Researcher: The target is the phosphocarrier protein HPr from Bacillota, with this sequence: MIERKVVLKNRTGLHARPASELVAFAKELPCRVYLEHNGKKAAADSILQLLALGAKEGSELVLSADGEGDKHSVEKLEAFLAILEG

The starting binder is an antibody Fv: VH: QVQLQQSGPRLVRPSQTLSLTCAISGDSATSDDIYWSWIRQSPSRGLEWLGRTNFKDKGGNDYAVSVKSRITVNPDTSRNQFTLQLNSVTPEDTALYYCAREKRSESLPHYFYFDYWGQGTLVTVSS VL: QSALTQPASVSGSPGQSITISCTGTSSNDLSRLPVNWYQQHPDKAPKVLLYEVSKRPSGVSSRFSGSKSGNTASLTISGLQAEDQADYHCSSTNLAFTQVFGGGTKLTVL

The two are predicted to dock like this:
Amino acid sequence: MIERKVVLKNRTGLHARPASELVAFAKELPCRVYLEHNGKKAAADSILQLLALGAKEGSELVLSADGEGDKHSVEKLEAFLAILEG
Amino acid sequence: QVQLQQSGPRLVRPSQTLSLTCAISGDSATSDDIYWSWIRQSPSRGLEWLGRTNFKDKGGNDYAVSVKSRITVNPDTSRNQFTLQLNSVTPEDTALYYCAREKRSESLPHYFYFDYWGQGTLVTVSS
Amino acid sequence: QSALTQPASVSGSPGQSITISCTGTSSNDLSRLPVNWYQQHPDKAPKVLLYEVSKRPSGVSSRFSGSKSGNTASLTISGLQAEDQADYHCSSTNLAFTQVFGGGTKLTVL
Repeated sequence: MIERKVVLKNRTGLHARPASELVAFAKELPCRVYLEHNGKKAAADSILQLLALGAKEGSELVLSADGEGDKHSVEKLEAFLAILEG
Repeated sequence: QVQLQQSGPRLVRPSQTLSLTCAISGDSATSDDIYWSWIRQSPSRGLEWLGRTNFKDKGGNDYAVSVKSRITVNPDTSRNQFTLQLNSVTPEDTALYYCAREKRSESLPHYFYFDYWGQGTLVTVSS
Repeated sequence: QSALTQPASVSGSPGQSITISCTGTSSNDLSRLPVNWYQQHPDKAPKVLLYEVSKRPSGVSSRFSGSKSGNTASLTISGLQAEDQADYHCSSTNLAFTQVFGGGTKLTVL
């Protein structure tokens, strides 16, 4: 189990286009990563769950994963979110 | 100070497996931010990163798409070394092979660079 | 065809400044990605000169400096010296943590 906090920096947050890019990236990760925002939790590879988070520019997200490759997967998703556009 | 010493055969026949070893000495290698990589260099392709491993992070291996189906990089903590295996080689795999230490940035989490390199091993693939 | 574009060669005289460019491609857009620079003398392994665009490791002369503007990174060598004659390689790390390199630039000191 690993957890990491990130702040979402892109203008539109997890709107349809950034969320779909996040899903495509997350499907290539060795471990499934979850994003948590305001008590809601979404799998990073689920477009519907991500859209339901309501995450906007400035939202604090908690990334989590548990299993083989969990640290590497969380680190990759953290890096992706740091430079997400849109 | 870190030193990387490479070893392995210099001639490999087509369809065989290329195997190289990189021995690590000095103040090295157990941090989560330290990775161990193989890079090769040829006149036609220049420098080409092949893959990396981390001694502490199981599942933390990454491989270049061009070799992903044929490559394995294995850490060996007990011997403080790591290996390259590249299966089913062809003459296109002829190159000067380097091992290197790869550091992940503290401030840019998607960022890596190579701060120490091995001496290089020229591997020729021919019959 | 390299993942990053560098000029094949540049030249300069001792004491002058020269700049080597490294331009991203559509697949490796440097505007949002980090850039490293490596120096490689003949028959030797590469050596890191700059990382994170402009940071110098201990032991690297302040004559080496780096910058990035949009999709193009630049290595500048001021006060050019004969021993600066070498190959120079840029690299970047993409979001899949893949390292990619430029084709290299041969610097000749005349």

Where do they meet?

Modeller: Mainly along a target helix that presents polar Lys71, His72, Glu75 and Lys76, followed by nonpolar Ala79, Phe80 and Ile83. The heavy chain (HC) mostly faces the polar stretch, and the light chain (LC) the nonpolar one. Binder residues carry HC or LC, and all others belong to the target. Numbering is sequential along each chain. Both the structures and the outcomes come from computation, not from laboratory measurement.

Researcher: With the start as the baseline, what does HC Asp57→Thr/HC Gly59→His/HC Pro109→Ile/LC Arg32→Ile do?

Modeller: The calculation disfavors it. In the baseline, HC Asp57 rests against Lys71, HC Gly59 grazes Gly69 and His72, and LC Arg32 forms a salt bridge with Glu85, while HC Pro109 has no lasting contact. Isoleucine cannot keep that charge pair, which may contribute, but the new design's placement is too uncertain to show the cause.

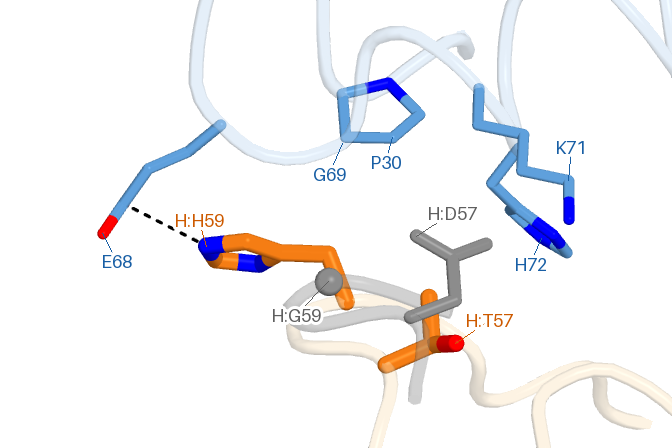
HC Gly59→His/HC Asp57→Thr near Gly69, Lys71 and His72, with old side chains gray, new ones orange and target residues blue. Throughout, dashed lines are the polar contacts of just the one model drawn; only those that persist from model to model count as bonds in the text.

Researcher: What about LC Gln99→Arg, in CDR-L3?

Modeller: It makes little difference, and the baseline stays. Neither side chain reaches the target consistently, so the added charge has no partner there. Nearby, LC Phe97 loses contact with His72 at no evident cost.

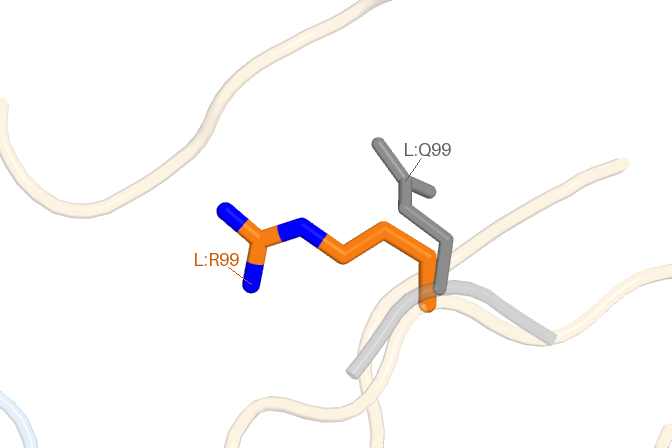
LC Gln99→Arg, with no target residue close enough to draw.

Researcher: And HC Arg104→Lys, in CDR-H3?

Modeller: It comes out about level and is not kept. The arginine pairs with Glu75 but also lies near the like charge of Arg4. Lysine preserves the positive charge, though without a reliable model of this complex it is unclear whether the salt bridge survives.

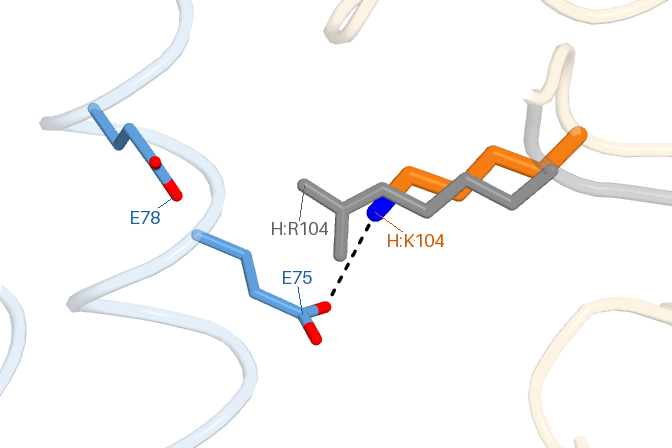
HC Arg104→Lys beside Glu75 and Glu78.

Researcher: How does HC Asp32→Tyr/HC Ile34→Val/LC Leu95→Arg/LC Ala96→Met fare?

Modeller: It is favored by the calculation and becomes the baseline. In CDR-L3, LC Ala96 only brushes Phe25 and Lys76, whereas the longer methionine packs against Phe25 and Phe80, a good match of flexible nonpolar chain and aromatic rings. LC Arg95 gives up the leucine's contact with Phe80, keeps Ile83 and adds salt bridges to Glu21 and Glu85.

In CDR-H1, HC Tyr32 touches Lys71 more lightly than the aspartate, and HC position 34 stays off the target. Elsewhere, HC Tyr35 and HC Asp57 gain hydrogen bonds to His72, and HC Lys68 pairs with Glu28. The LC changes look like the best explanation, but no replacement is tested alone.

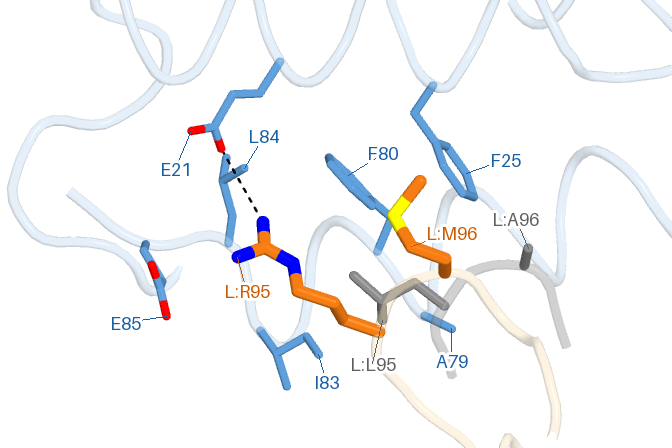
LC Leu95→Arg/LC Ala96→Met among Glu21, Phe25, Phe80, Ile83 and Glu85.

Researcher: What comes of HC Tyr35→Glu/HC Phe112→Tyr?

Modeller: The calculation has no real preference, so neither is retained. Glutamate loses the hydrogen bond and packing that HC Tyr35 makes with His72, and HC position 112 loses its faint touch on Glu75. Meanwhile LC Phe97 gains Phe80 and Ile83, which may compensate.

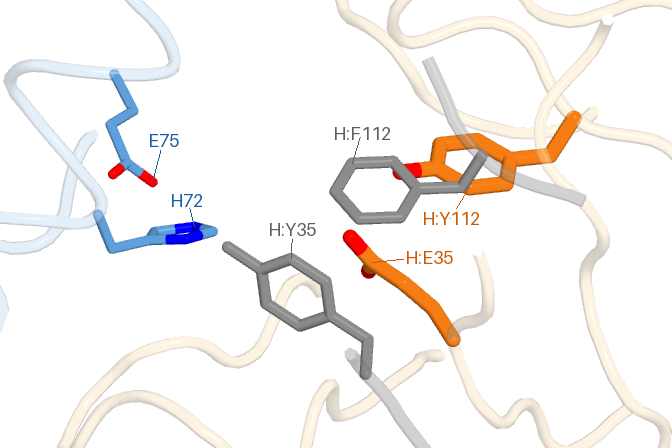
HC Tyr35→Glu/HC Phe112→Tyr with His72 and Glu75.

Researcher: And HC Tyr35→Arg/HC Asp57→Lys/HC Lys58→Arg/LC Arg95→Trp?

Modeller: That design is strongly disfavored. It replaces two hydrogen-bond partners of His72, HC Tyr35 and HC Asp57, along with HC Lys58, which lies against Glu68. Tryptophan cannot reproduce the salt bridges of LC Arg95, and extra positive charge near Lys71 might also hurt. These are inferences from the baseline, since the new complex has no dependable arrangement.

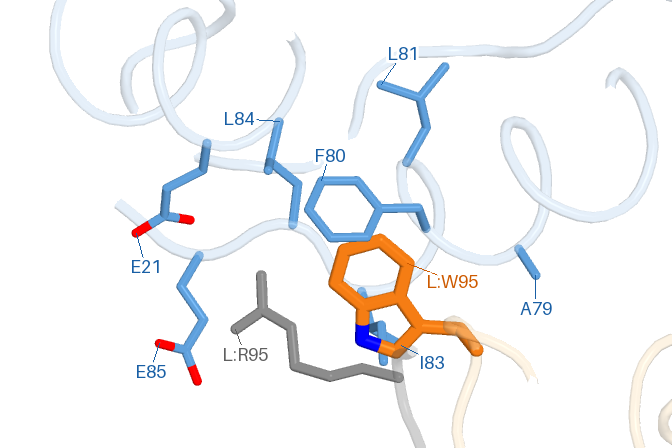
LC Arg95→Trp, laid onto the earlier design's pose, near Glu21, Ile83 and Glu85.

Researcher: What happens with HC His110→Gly/HC Phe112→Tyr, both in CDR-H3?

Modeller: The calculation strongly favors it, making it the new baseline. HC His110 packs against Glu78 and Ala79, while glycine only skims the surface. HC Tyr112 now lies against Glu75 and hydrogen-bonds to it, which a phenylalanine side chain cannot do, and HC Pro109 settles onto Glu78. This comes despite losing the HC Tyr35 hydrogen bond, the HC Lys68 salt bridge and the contact of LC Arg95 with Ile83.

The same tyrosine makes no lasting contact when paired with HC Glu35, so glycine may let the loop bring it into position. Their separate contributions remain unknown.

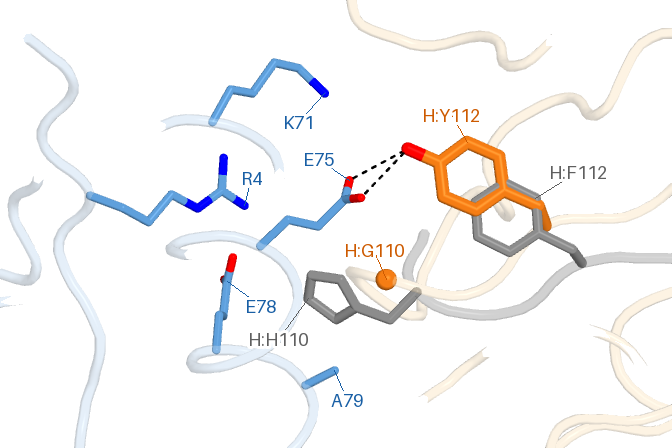
HC His110→Gly/HC Phe112→Tyr facing Glu75, Glu78 and Ala79.

Researcher: How about HC Asn61→Glu, in CDR-H2?

Modeller: The result is essentially unchanged, and asparagine stays. Both residues only graze His72, so the new carboxylate finds little to engage.

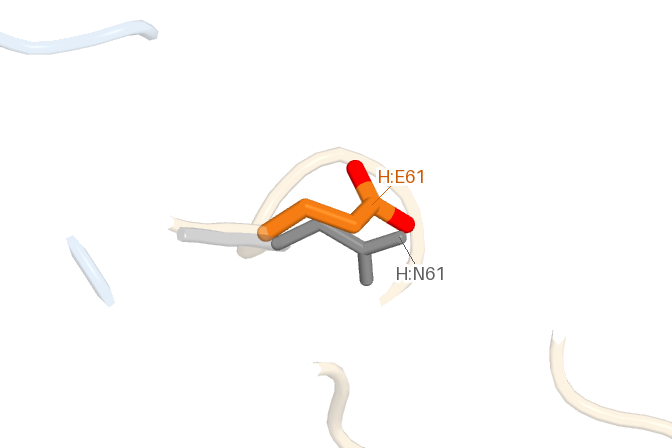
HC Asn61→Glu, with no target residue within drawing range.

Researcher: And LC Thr93→Val, in CDR-L3?

Modeller: This one is favored and joins the baseline. Neither residue holds a contact with the target, and elsewhere HC Tyr35 stops packing against His72, so the contacts do not explain the gain. Exchanging a hydroxyl for a methyl might help the loop's internal packing.

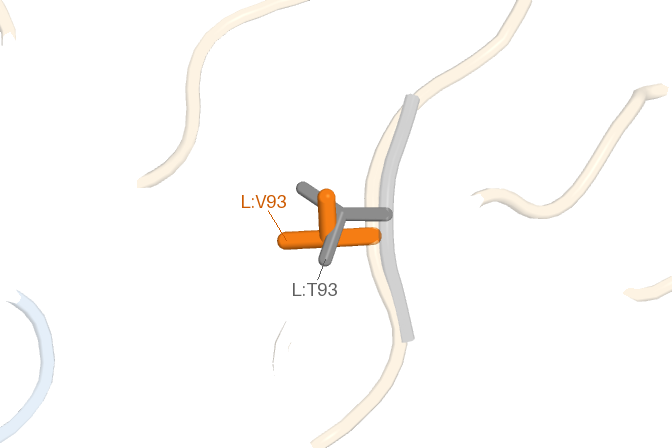
LC Thr93→Val, with no target residue near enough to show.

Researcher: What does HC Asn54→His/HC Lys56→Val do in CDR-H2?

Modeller: It ties with the baseline and is set aside. Neither original residue engages the target, nor does the valine. The histidine just reaches Lys71, and HC Asp57 gains packing there, without apparent benefit.

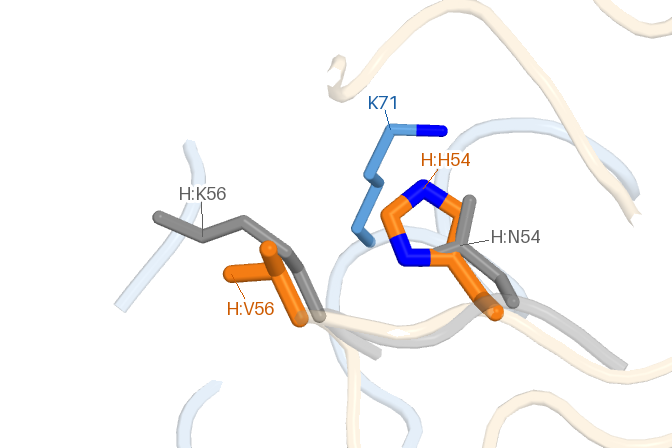
HC Asn54→His/HC Lys56→Val near Lys71.

Researcher: And HC Tyr32→Asp/HC Lys58→Leu?

Modeller: It is neither favored nor disfavored, so the baseline holds. Aspartate loses the tyrosine's packing against Lys71 but keeps the backbone hydrogen bond. Leucine loses both the contact of HC Lys58 with Glu68 and its backbone bond to Gly69. HC Asp57 picks up a bond to the Gly69 backbone, perhaps making up the difference.

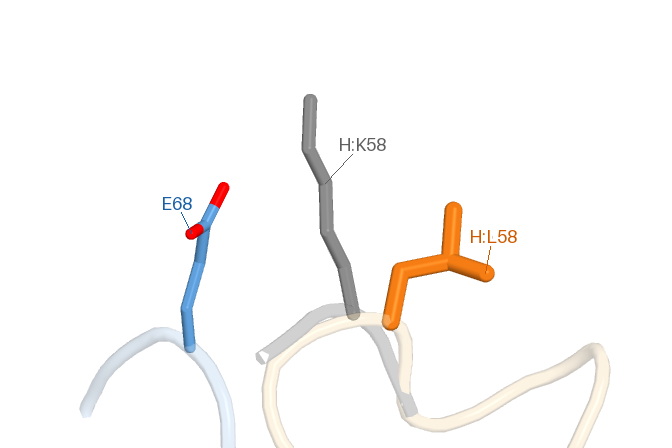
HC Lys58→Leu beside Glu68.

Researcher: What about LC Ser31→Gly, in CDR-L1?

Modeller: The calculation is indifferent, and serine remains. With either residue, this position has no persistent contact with the target.

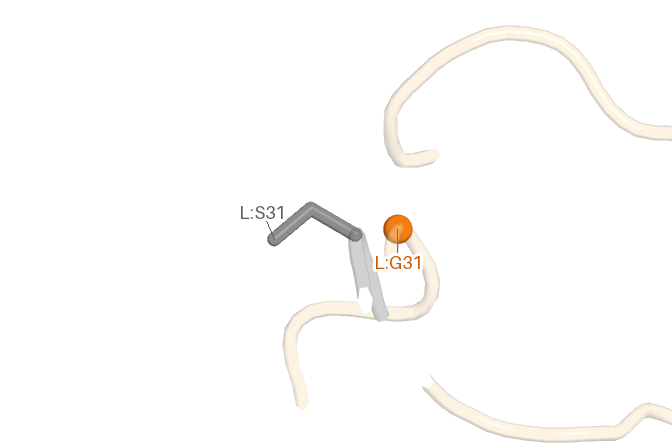
LC Ser31→Gly, with no target residue close enough to appear.

Researcher: How does LC Phe97→Arg, in CDR-L3, come out?

Modeller: It is disfavored by the calculation. The phenylalanine sits among Phe25, Ala79, Phe80 and Ile83. Arginine still contacts the first three and adds hydrogen bonds with Lys76 and the Ile83 backbone, but it probably pays for putting a charge in a nonpolar patch. The HC contacts also shift, growing at Lys71 while HC Asp62 loses its bond to His72. Added hydrogen bonds need not mean tighter predicted binding.

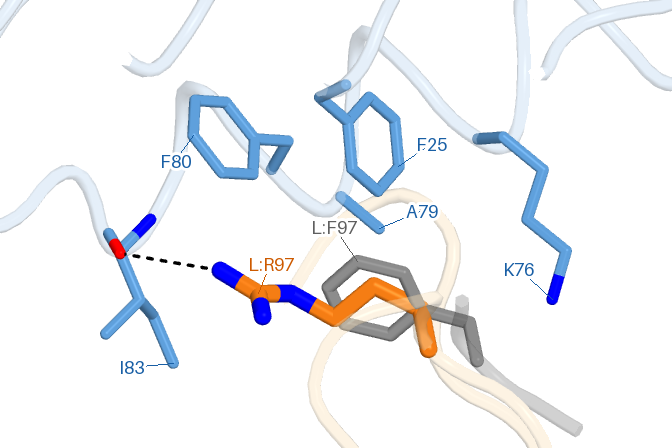
LC Phe97→Arg among Phe25, Lys76, Ala79, Phe80 and Ile83.

Researcher: And HC Tyr32→Gln/HC Gly60→Thr/HC Gly110→Arg/LC Met96→Asp?

Modeller: The calculation disfavors it by a wide margin. LC Asp96 keeps the backbone bond to Lys76 but loses the methionine's packing against Phe25 and Glu28. HC Arg110 reaches Glu75 yet brings its charge close to Arg4. HC Thr60 presses on His72 in place of the glycine's backbone hydrogen bond, and HC Gln32 bonds to Lys71 without the ring's packing. HC Lys58 also releases Glu68 and Gly69. Lost nonpolar contact, repulsion and crowding could all contribute.

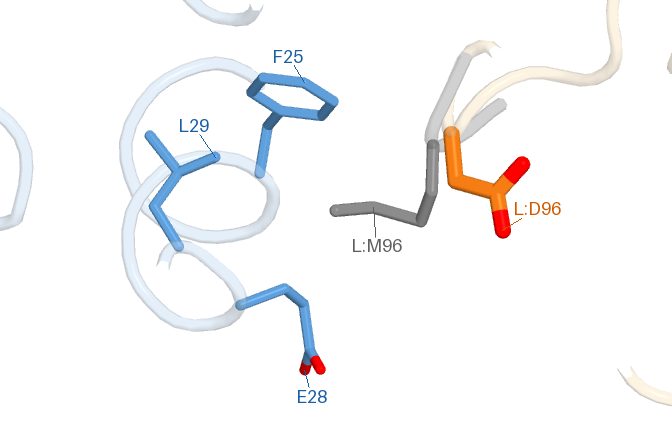
LC Met96→Asp near Phe25, Glu28 and Leu29.

Researcher: What of HC Tyr32→Val/HC Asp57→Glu/HC Tyr112→Met/LC Leu33→Asn?

Modeller: It is heavily disfavored. HC Val32 loses Lys71, and HC Met112 loses both the hydrogen bond and the packing with Glu75. The longer HC Glu57 makes more contacts from Gly69 to His72, though it remains near the like charge of Asp70. LC position 33 brushes Ile83 either way. The loss at Glu75 is a plausible cause, but this design does not isolate it.

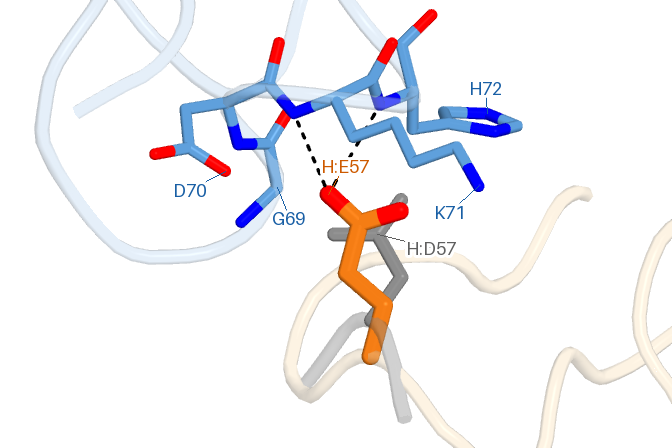
HC Asp57→Glu alongside Gly69, Asp70, Lys71 and His72.

Researcher: And HC Asp57→Ser/HC Gly60→Arg, in CDR-H2?

Modeller: The calculation strongly disfavors the pair. Two hydrogen bonds to His72 disappear, one made by HC Asp57 and one by the backbone of HC Gly60. Serine makes no lasting contact, arginine lies across Lys71 and His72, and HC Lys58 leaves Glu68. A new salt bridge from LC Arg95 to Glu28 does not rescue it. Bulk in place of glycine may displace this closely fitted loop, though losing the aspartate could matter as much.

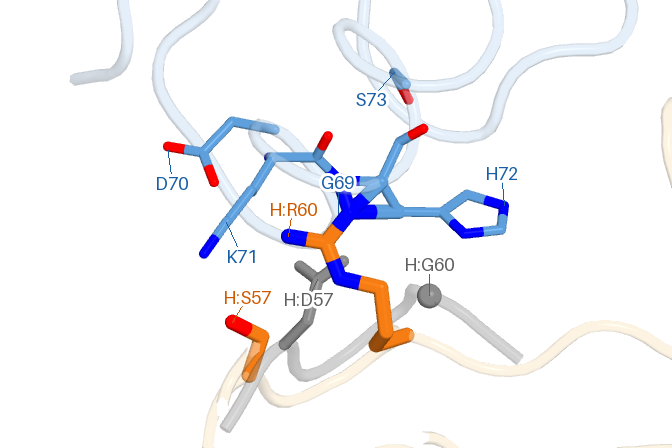
HC Asp57→Ser/HC Gly60→Arg near Asp70, Lys71 and His72.

Researcher: How does HC Tyr35→Glu/LC Thr98→Leu compare?

Modeller: It is about even and is not adopted. In this baseline HC Tyr35 again hydrogen-bonds to His72. Glutamate gives that up and sits near the like charge of Glu75, while HC Lys58 gains a possibly offsetting salt bridge with Glu68. LC position 98 only grazes Lys76 with either side chain.

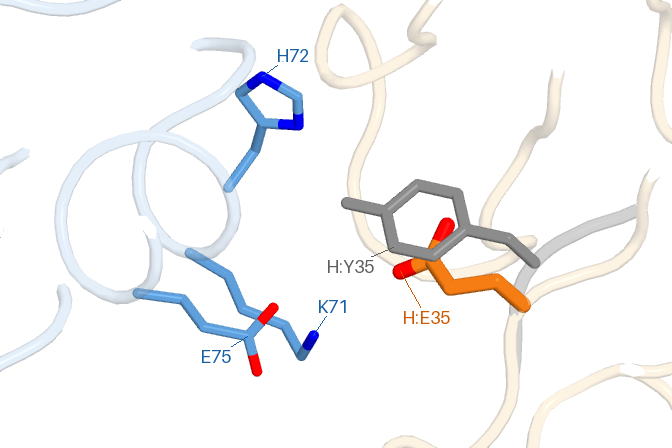
HC Tyr35→Glu with Lys71, His72 and Glu75.

Researcher: Which design is best overall?

Modeller: The one carrying HC Asp32→Tyr/HC Ile34→Val/HC His110→Gly/HC Phe112→Tyr/LC Thr93→Val/LC Leu95→Arg/LC Ala96→Met. It is strongly favored over the start, and its interface is predicted with confidence. Its sequence is: VH: QVQLQQSGPRLVRPSQTLSLTCAISGDSATSYDVYWSWIRQSPSRGLEWLGRTNFKDKGGNDYAVSVKSRITVNPDTSRNQFTLQLNSVTPEDTALYYCAREKRSESLPGYYYFDYWGQGTLVTVSS VL: QSALTQPASVSGSPGQSITISCTGTSSNDLSRLPVNWYQQHPDKAPKVLLYEVSKRPSGVSSRFSGSKSGNTASLTISGLQAEDQADYHCSSVNRMFTQVFGGGTKLTVL

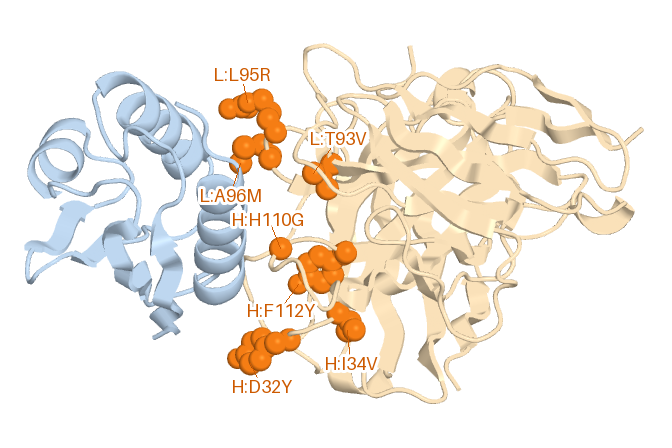
The whole final complex, with the target pale blue, the binder pale orange and side chains that differ from the start as orange spheres.

Researcher: So what does this target want from a binder?

Modeller: The predictions favor nonpolar side chains, LC Met96 and LC Phe97, over the patch formed by Phe25, Ala79, Phe80 and Ile83, with valine at LC position 93 off the interface. In CDR-H3, they favor small HC Gly110 together with HC Tyr112 bonding to Glu75, while HC Pro109 and HC Tyr111 cover Glu78 and Ala79. Around His72, they favor hydrogen bonds from HC Asp57, the backbone of HC Gly60 and framework HC Asp62, which also pairs with Lys76. HC positions 32, 35 and 58 tolerate some change despite touching the target.

The clearest thing to avoid is arginine at LC position 97. Designs that put charge at LC position 96, enlarge HC Gly60 or HC Gly110, or replace HC Asp57 or HC Tyr112 are also disfavored, though that evidence comes only from combined replacements.